Interviewer: The target is a bacterial addiction module toxin of the RelE/StbE family: MELEWSTFAMADRETIFDYIEAESPQNAVLVDDRIETQIEMLVQFPESGRQGRVEGTRELVVELTPFIVAYRIEVDCVRILRVLNGAQQWPDVMPEDSAT

The starting antibody Fv, numbered sequentially along each chain, is: VH: QVQLVQSGAEVKKPGSSVKVSCKASGGNFSKFVISWVRQAPGQGLEYLGEVFQKFDIINYNKKFKGRVTITADKSTSTAYMELSSLRSEDTAVYYCARDGPFTGYDYDPFAYWGQGTMVTVSS VL: DVVMTQSPLSLPVTLGQPASISCRSSQSIDESYGDSYLNWFQQRPGQSPRRLIYKVSNRDSGVPDRFSGSGSGTDFTLKISRVEAEDVGVYYCMQGLNGPYTFGQGTKLEIK

Modelled complex:
Amino acid sequence: MELEWSTFAMADRETIFDYIEAESPQNAVLVDDRIETQIEMLVQFPESGRQGRVEGTRELVVELTPFIVAYRIEVDCVRILRVLNGAQQWPDVMPEDSAT
Amino acid sequence: QVQLVQSGAEVKKPGSSVKVSCKASGGNFSKFVISWVRQAPGQGLEYLGEVFQKFDIINYNKKFKGRVTITADKSTSTAYMELSSLRSEDTAVYYCARDGPFTGYDYDPFAYWGQGTMVTVSS
Amino acid sequence: DVVMTQSPLSLPVTLGQPASISCRSSQSIDESYGDSYLNWFQQRPGQSPRRLIYKVSNRDSGVPDRFSGSGSGTDFTLKISRVEAEDVGVYYCMQGLNGPYTFGQGTKLEIK
Repeated sequence: MELEWSTFAMADRETIFDYIEAESPQNAVLVDDRIETQIEMLVQFPESGRQGRVEGTRELVVELTPFIVAYRIEVDCVRILRVLNGAQQWPDVMPEDSAT
Repeated sequence: QVQLVQSGAEVKKPGSSVKVSCKASGGNFSKFVISWVRQAPGQGLEYLGEVFQKFDIINYNKKFKGRVTITADKSTSTAYMELSSLRSEDTAVYYCARDGPFTGYDYDPFAYWGQGTMVTVSS
Repeated sequence: DVVMTQSPLSLPVTLGQPASISCRSSQSIDESYGDSYLNWFQQRPGQSPRRLIYKVSNRDSGVPDRFSGSGSGTDFTLKISRVEAEDVGVYYCMQGLNGPYTFGQGTKLEIK
């Protein structure tokens, strides 16, 4: 099982890093480390995220950050779709009981 | 000014390896994705893979897994693509390409292209 | 892999007339959390590819406004409102939603 990064997920990660770096380069590295480390755990535990708001996707809450990773489990890989701030307005209505 | 300058043409024997370089100028090298694409004579374009140095992300086309190695050297602002176990069907022009400047959430790969490197595999 | 199918493969056009190139993907390339990632490239004879259109309909800097892109889901179109002599070359669509990036087989535009 390997990680693959979508074009959008790579851009999300760079946007997050640059936003935080403007205030604190040290915090940018710390937050990025948390995102990377927790995403890498999905290779071993791909079902640790909750059911995603988009059909066929899952979401991982990145602990000690405000970020959520949207991803898909594929036969040969975990595909990282987006890395989004959990407080942002997402494109579609989030199911209120998706966590059940 | 964005510029991608590739190494010169190469003639190789079957079973050998080739390493093509792509020196990038204009901006912070580690902040850009460098992608590799090839074009066999009279044929279309085929993606090989890419490197995003800032986050140590390397994506490969799995069709070439085990034969393609993509690396980057930020001290020289140069990306490399190495193709091993060469066959005659690997004869192609090999291009590097770079993404455009970051503009919020818009990621725009393949905005700038190198001049191409002809690799000829013949016995 | 997502297969991109272009039509026509050969497109002879009278100077000053419109041209239209179709690109169809084997599966939807709409990004569920964002826009479709469909690009168009032009390769003039003897040159490297040049990007014309990104994210379906956005023209790159320096691309004439006679070029336009449209589409969604699996069906996308590049249009040239009035073909000029400098438009001769091969045109490729590309999807970048899921790895690997895949290109259409190309459409050769010629002045007849």

All structures and binding outcomes here are computed predictions, not laboratory measurements.

What happens with heavy F52->R and F55->E, in CDR-H2?

Designer: The pair is predicted to be severely damaging. Heavy F52 rests on target M10 and E14, and heavy F55 on target R13, E14, F17 and D32. The mutant cannot be placed reliably, perhaps because this helical surface, despite its charges, needs rings to lie against it.

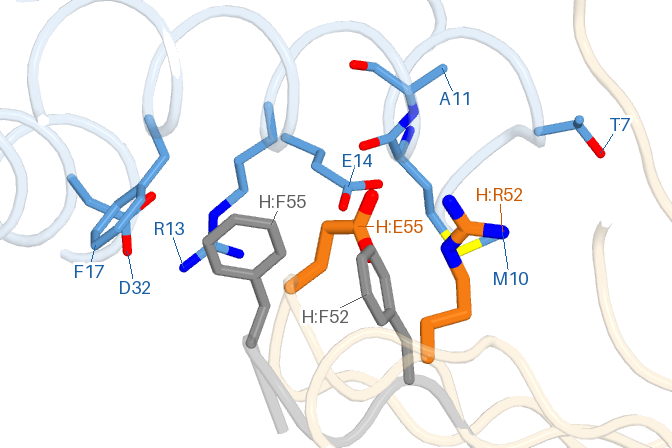
Heavy F52->R and F55->E are overlaid on the earlier pose near target M10, E14 and F17, with old side chains gray, new ones orange and target residues blue. Each close-up shows one of several predicted models, with close polar atoms joined by dashes; the text follows the consensus of the predictions, so the two can differ.

Interviewer: And heavy I57->R in CDR-H2, with light E31->Y in CDR-L1?

Designer: That is also predicted to be very damaging. Heavy I57 covers target W5 and M10, while light E31 leans on target F8. No dependable complex emerges. Arginine may suit the greasy patch poorly, but either replacement could be responsible.

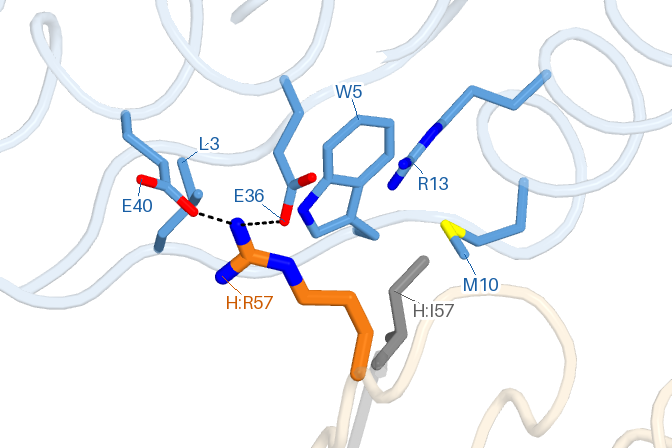
Heavy I57->R is shown near target W5, M10 and R13.

Interviewer: What about heavy N59->S in CDR-H2 and heavy Y107->I in CDR-H3?

Designer: Severe damage is predicted, with an uncertain pose. Heavy N59 hydrogen-bonds to the strand backbone at target W5, and heavy Y107 sits against target T7. The shorter replacements may not reach these partners.

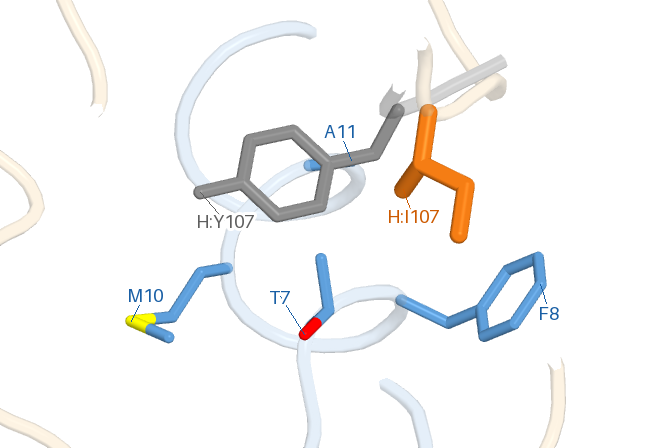
Heavy Y107->I appears beside target T7 and F8.

Interviewer: How do heavy F55->H and, in CDR-H3, heavy Y105->W fare?

Designer: They are predicted to be highly damaging, leaving the binding mode unresolved. Heavy Y105 only grazes target Q88, whereas heavy F55 is well embedded. Smaller, more polar histidine is a plausible culprit, though tryptophan's bulk could also matter.

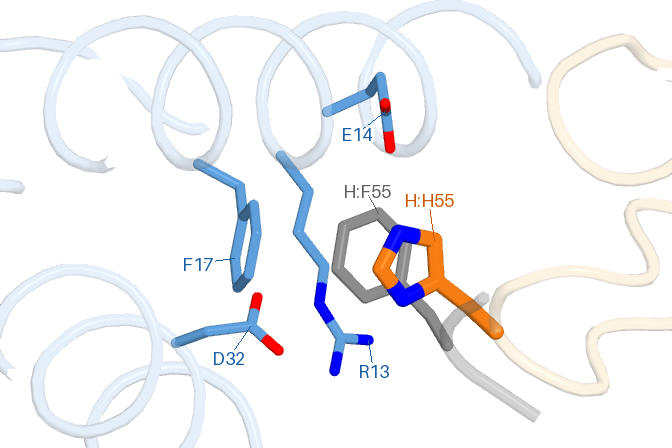
Heavy F55->H is drawn with target R13, E14, F17 and D32.

Interviewer: What of heavy P109->N in CDR-H3 with light D30->Y in CDR-L1?

Designer: This mutant is predicted to be advantageous and succeeds the starting design as the incumbent, the best so far. Neither original residue holds a steady contact. Afterwards, heavy N109 merely brushes target T7 and light Y30 has no lasting partner, so the contacts do not explain the gain.

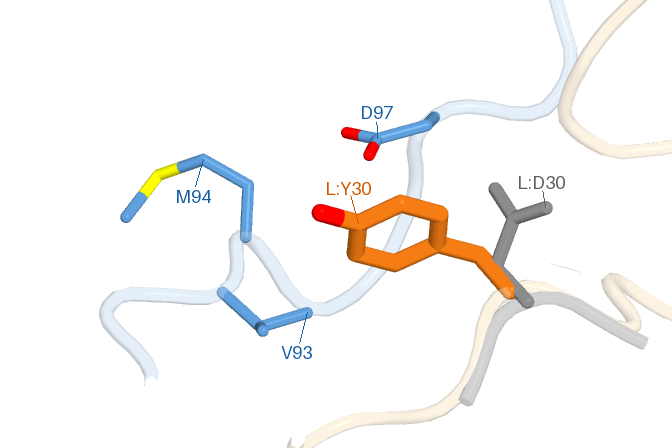
Light D30->Y is shown with target V93, M94 and D97.

Interviewer: On that background, what do heavy K31->R in CDR-H1 and heavy N59->I do?

Designer: They are predicted to be very damaging. Heavy K31 lies against target E14 and forms a salt bridge with target D18; arginine pairs with target E21 instead. Isoleucine's side chain cannot hydrogen-bond, and the link to target W5 disappears. The binder shifts, and light Y101 loses its hydrogen bond to target T7.

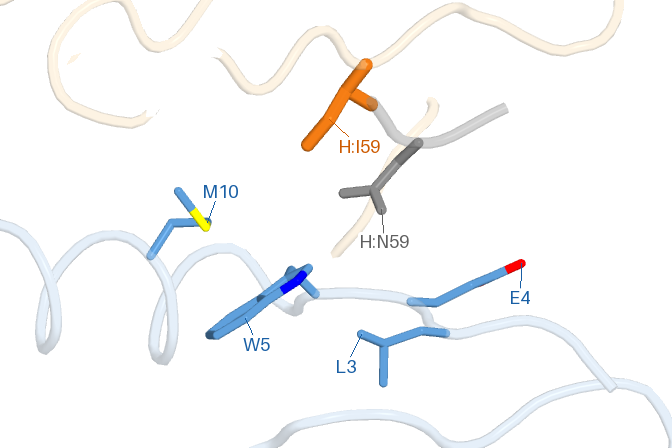
Heavy N59->I appears near target E4 and W5.

Interviewer: And light S32->G with light D35->G, both in CDR-L1?

Designer: These are predicted to be tolerated, with essentially no change, so the incumbent stays. Light S32 skims target V54, P91 and V93, and light D35 skims target F8. The glycines give up these faint contacts, which apparently contribute little, while heavy K54 gains packing against target E14.

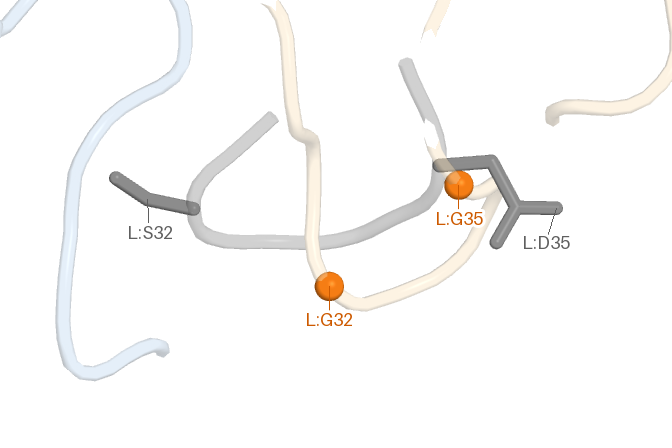
Light S32->G and D35->G are shown with the old binder overlaid on the new pose.

Interviewer: What about heavy V33->I in CDR-H1 and heavy G100->V in CDR-H3?

Designer: Together they are predicted to be advantageous, and both join the incumbent. Neither position had a steady contact; now heavy I33 reaches target M10, a suitably hydrophobic partner, and heavy V100 brushes target T7. The pose moves: heavy K31 gains a salt bridge to target E14, heavy K54 packs there too, and light L97 meets target E96. Light Y33 loses its packing on target R82, and light Y101 its bond to target T7. Neither replacement can take sole credit.

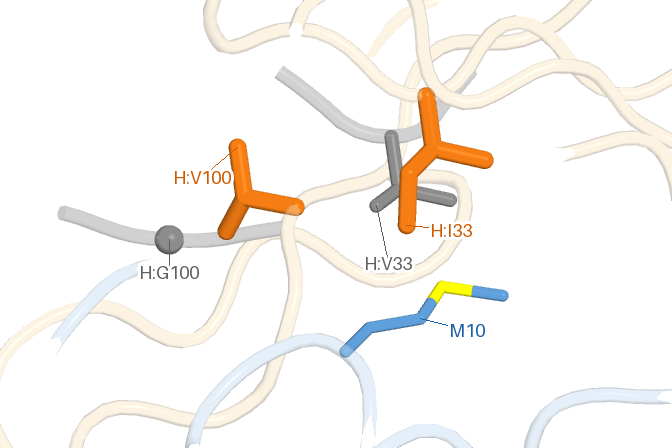
Heavy V33->I and G100->V are drawn with target M10.

Interviewer: How does heavy K54->F in CDR-H2 fare with the reversion light Y30->D?

Designer: The prediction is severe damage. Heavy K54 lies along target E14 and F17 and forms salt bridges with target E14 and D18. Phenylalanine keeps only the packing on target F17, suggesting that the charge matters. Light position 30 also loses a faint touch on target E96, although light Y101 regains its bond to target T7.

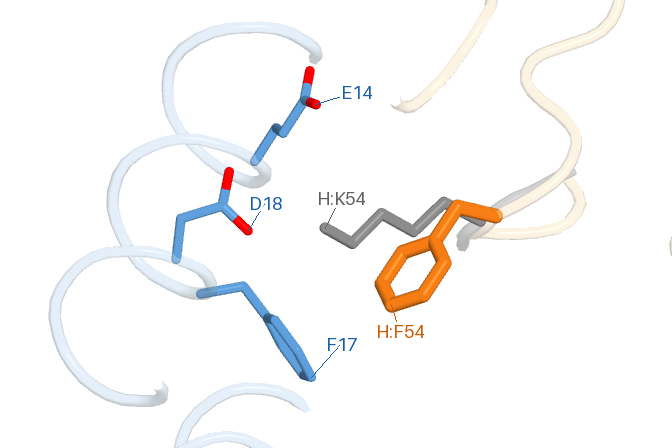
Heavy K54->F appears with target E14, F17 and D18.

Interviewer: And heavy K54->F with heavy I33->P?

Designer: That is predicted to be highly damaging too, with no trustworthy pose. Besides removing lysine's charge, it takes away the isoleucine resting on target M10, and proline may distort the loop.

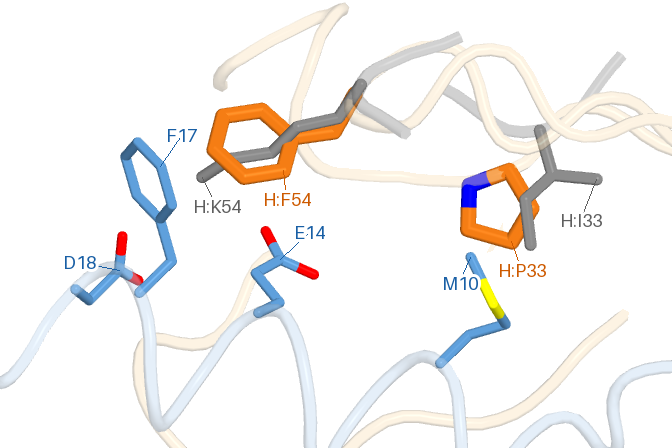
Heavy K54->F and I33->P are shown near target M10, F17 and D18.

Interviewer: What comes of heavy F55->Y with light Y30->V?

Designer: A very damaging result is predicted, and the placement is unclear. Tyrosine adds a hydroxyl where heavy F55 nestles against target R13, E14, F17 and D32, possibly disturbing that fit. Light Y30 only grazes target E96, but its share cannot be separated.

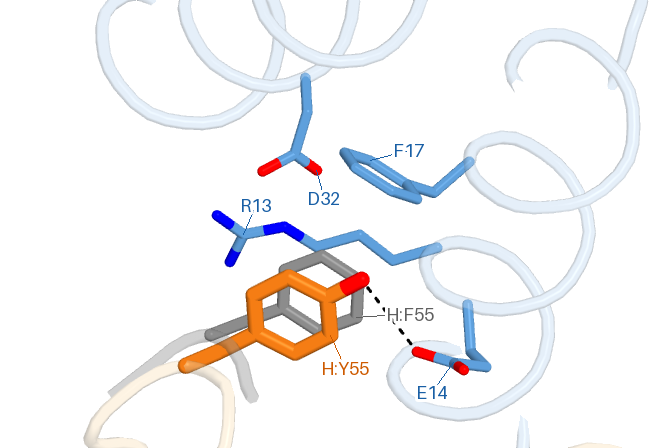
Heavy F55->Y is drawn among target R13, E14, F17 and D32.

Interviewer: Suppose heavy F55->Y comes with heavy K54->E?

Designer: This mutant is predicted to be severely damaging and has no reliable pose. On top of the added hydroxyl, glutamate puts negative charge where lysine paired with target E14 and D18, so repulsion is likely.

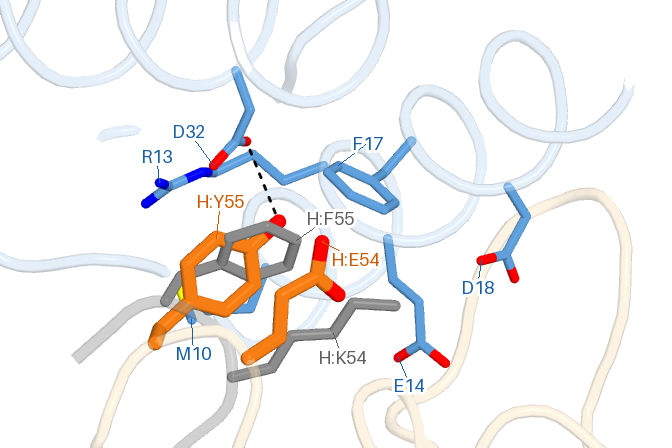
Heavy F55->Y and K54->E appear near target E14, F17 and D18.

Interviewer: What about heavy K54->L and I57->D?

Designer: They are predicted to be highly damaging, with no convincing complex. Leucine cannot make lysine's salt bridges, and aspartate brings charge to the hydrophobic contact with target W5 and M10. Both seem mismatched to their surroundings.

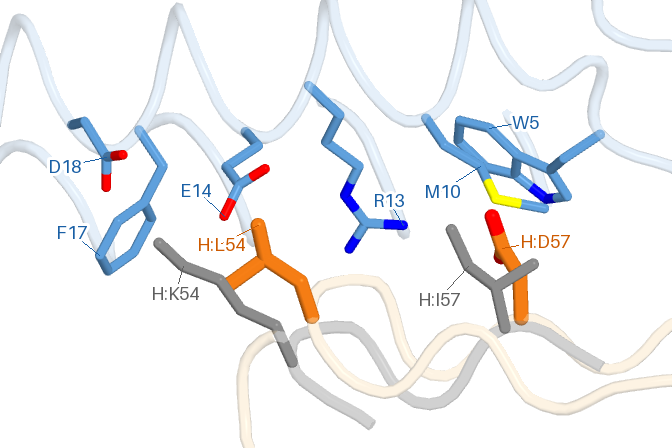
Heavy K54->L and I57->D are overlaid on the earlier pose beside target W5, M10, E14 and D18.

Interviewer: And heavy I33->Y with light N98->K, in CDR-L3?

Designer: Major damage is predicted. In the incumbent, light N98 hydrogen-bonds to the backbone of target D97 and S98, a geometry lysine may not reproduce. Tyrosine may also be too large for heavy I33's place against target M10. With the mutant's pose uncertain, both remain inferences.

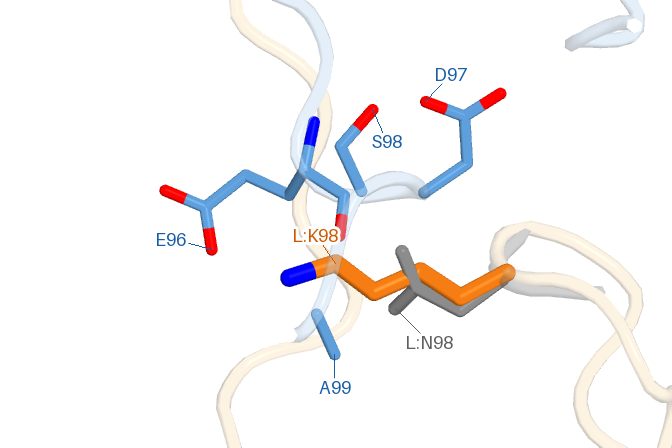
Light N98->K is overlaid on the earlier pose near target E96, D97 and S98.

Interviewer: How about heavy K31->W with heavy F102->M, in CDR-H3?

Designer: These are predicted to be very damaging, and no clear pose forms. Tryptophan cannot replace heavy K31's salt bridges to target E14 and D18. Heavy F102 bonds through its backbone to target T7 and rests on target F8; methionine could keep that bond but lacks the ring.

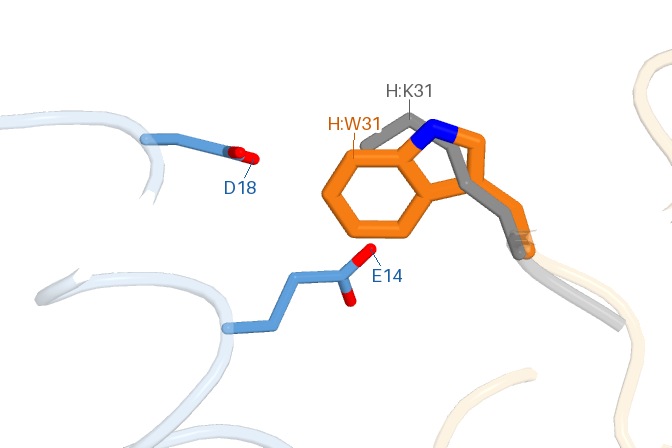
Heavy K31->W is overlaid on the earlier pose beside target E14 and D18.

Interviewer: What does heavy F55->Y do alongside light Y33->W in CDR-L1?

Designer: The combination is predicted to be severely damaging. Heavy Y55 gains a hydrogen bond to target E14 but leaves target F17. Light W33 still meets target P91, but only packs against target R82, where tyrosine hydrogen-bonded. The binder shifts: heavy K54 loses its packing on target E14 and its bridge to target D18, and light L97 leaves target E96. Light Y101 bonds to target T7 again, yet the new bonds apparently cannot offset the losses.

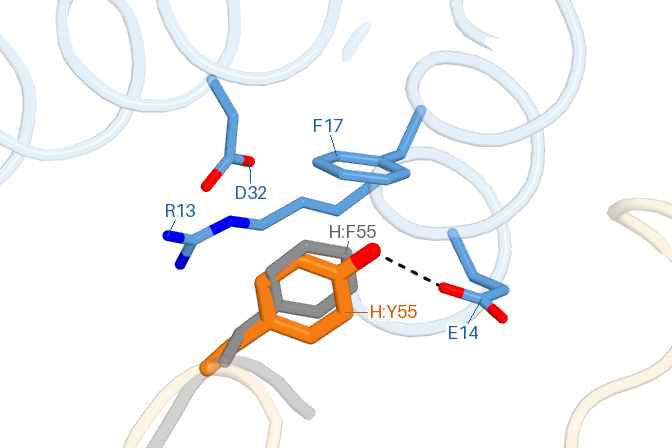
Heavy F55->Y is shown with target R13, E14, F17 and D32.

Interviewer: And heavy D99->S in CDR-H3 with light S32->Y?

Designer: The pair is predicted to be advantageous, making this mutant the incumbent. Light S32 rested only on target V93; tyrosine spreads across target F8 and loop residues V93, M94 and P95, and hydrogen-bonds to target R82. That ring and hydroxyl plausibly explain the gain, though heavy position 99, without steady contact before or after, could act indirectly.

Elsewhere, light Y30 meets target S98 and the light G99 backbone bonds to target R79. Heavy K54 loses its bridge to target E14, and light E31 and L97 lose packing on target F8 and E96, respectively.

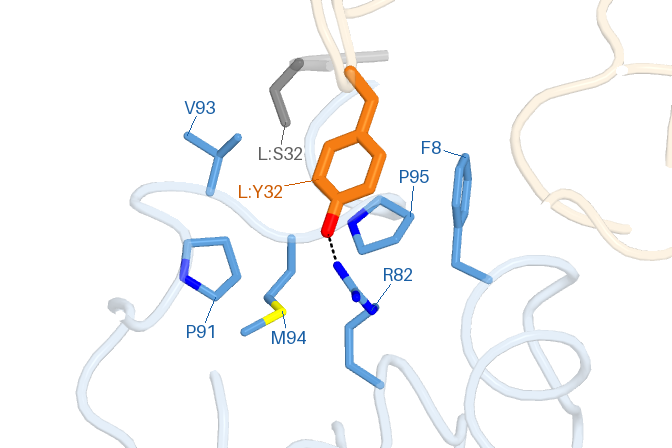
Light S32->Y appears with target F8, R82, V93, M94 and P95.

Interviewer: What about heavy I33->F and light Y30->N?

Designer: They are predicted to be highly damaging, with no dependable pose. Phenylalanine, like tyrosine, may crowd the spot where isoleucine meets target M10. Asparagine also removes the ring that now lies against target V93 and S98.

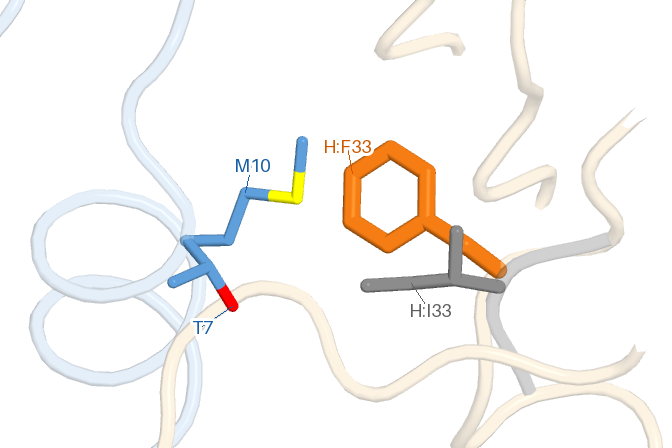
Heavy I33->F is overlaid on the earlier pose near target T7 and M10.

Interviewer: Which design is best overall?

Designer: The incumbent, carrying heavy V33->I, D99->S, G100->V and P109->N, with light D30->Y and S32->Y. Together these are predicted to be greatly advantageous over the start, and the interface is modelled with confidence.

Its sequence is: VH: QVQLVQSGAEVKKPGSSVKVSCKASGGNFSKFIISWVRQAPGQGLEYLGEVFQKFDIINYNKKFKGRVTITADKSTSTAYMELSSLRSEDTAVYYCARSVPFTGYDYDNFAYWGQGTMVTVSS VL: DVVMTQSPLSLPVTLGQPASISCRSSQSIYEYYGDSYLNWFQQRPGQSPRRLIYKVSNRDSGVPDRFSGSGSGTDFTLKISRVEAEDVGVYYCMQGLNGPYTFGQGTKLEIK

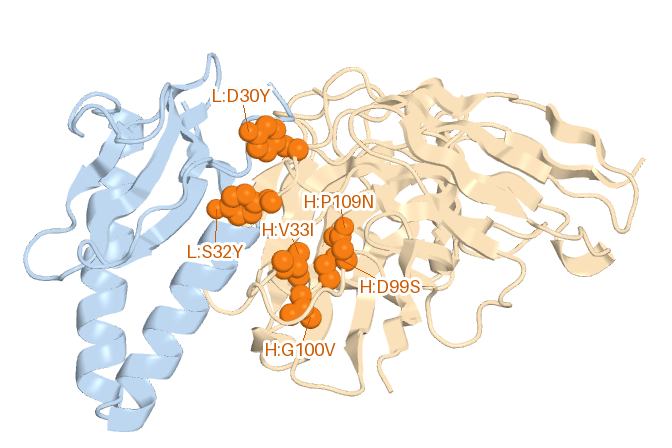
The whole final complex shows the target in pale blue and the binder in pale orange, with side chains that differ from the start as orange spheres.

Interviewer: So what does this target want from a binder?

Designer: The replacements came in pairs, so individual preferences are inferred. On the target's helical face, the predictions favor lysines at heavy 31 and 54, opposite acidic target E14 and D18. They favor phenylalanines at heavy 52 and 55 and isoleucines at heavy 33 and 57, covering the surface around target W5, M10 and F17. Asparagine at heavy 59 supplies a hydrogen bond to the target's strand backbone.

Around target F8, they favor aromatic rings: heavy F102 and light Y32, Y33 and Y37, with light Y32 and Y33 also hydrogen-bonding to target R82. Light Y30, Y32 and N98 meet the target's C-terminal loop.

The predictions argue against removing those lysines, putting charge at heavy 52, 55 or 57, or placing an aromatic ring or proline at heavy 33. Even tyrosine at heavy 55 appears only in damaging mutants. They favor keeping the established contacts and adding packing from positions that make little contact.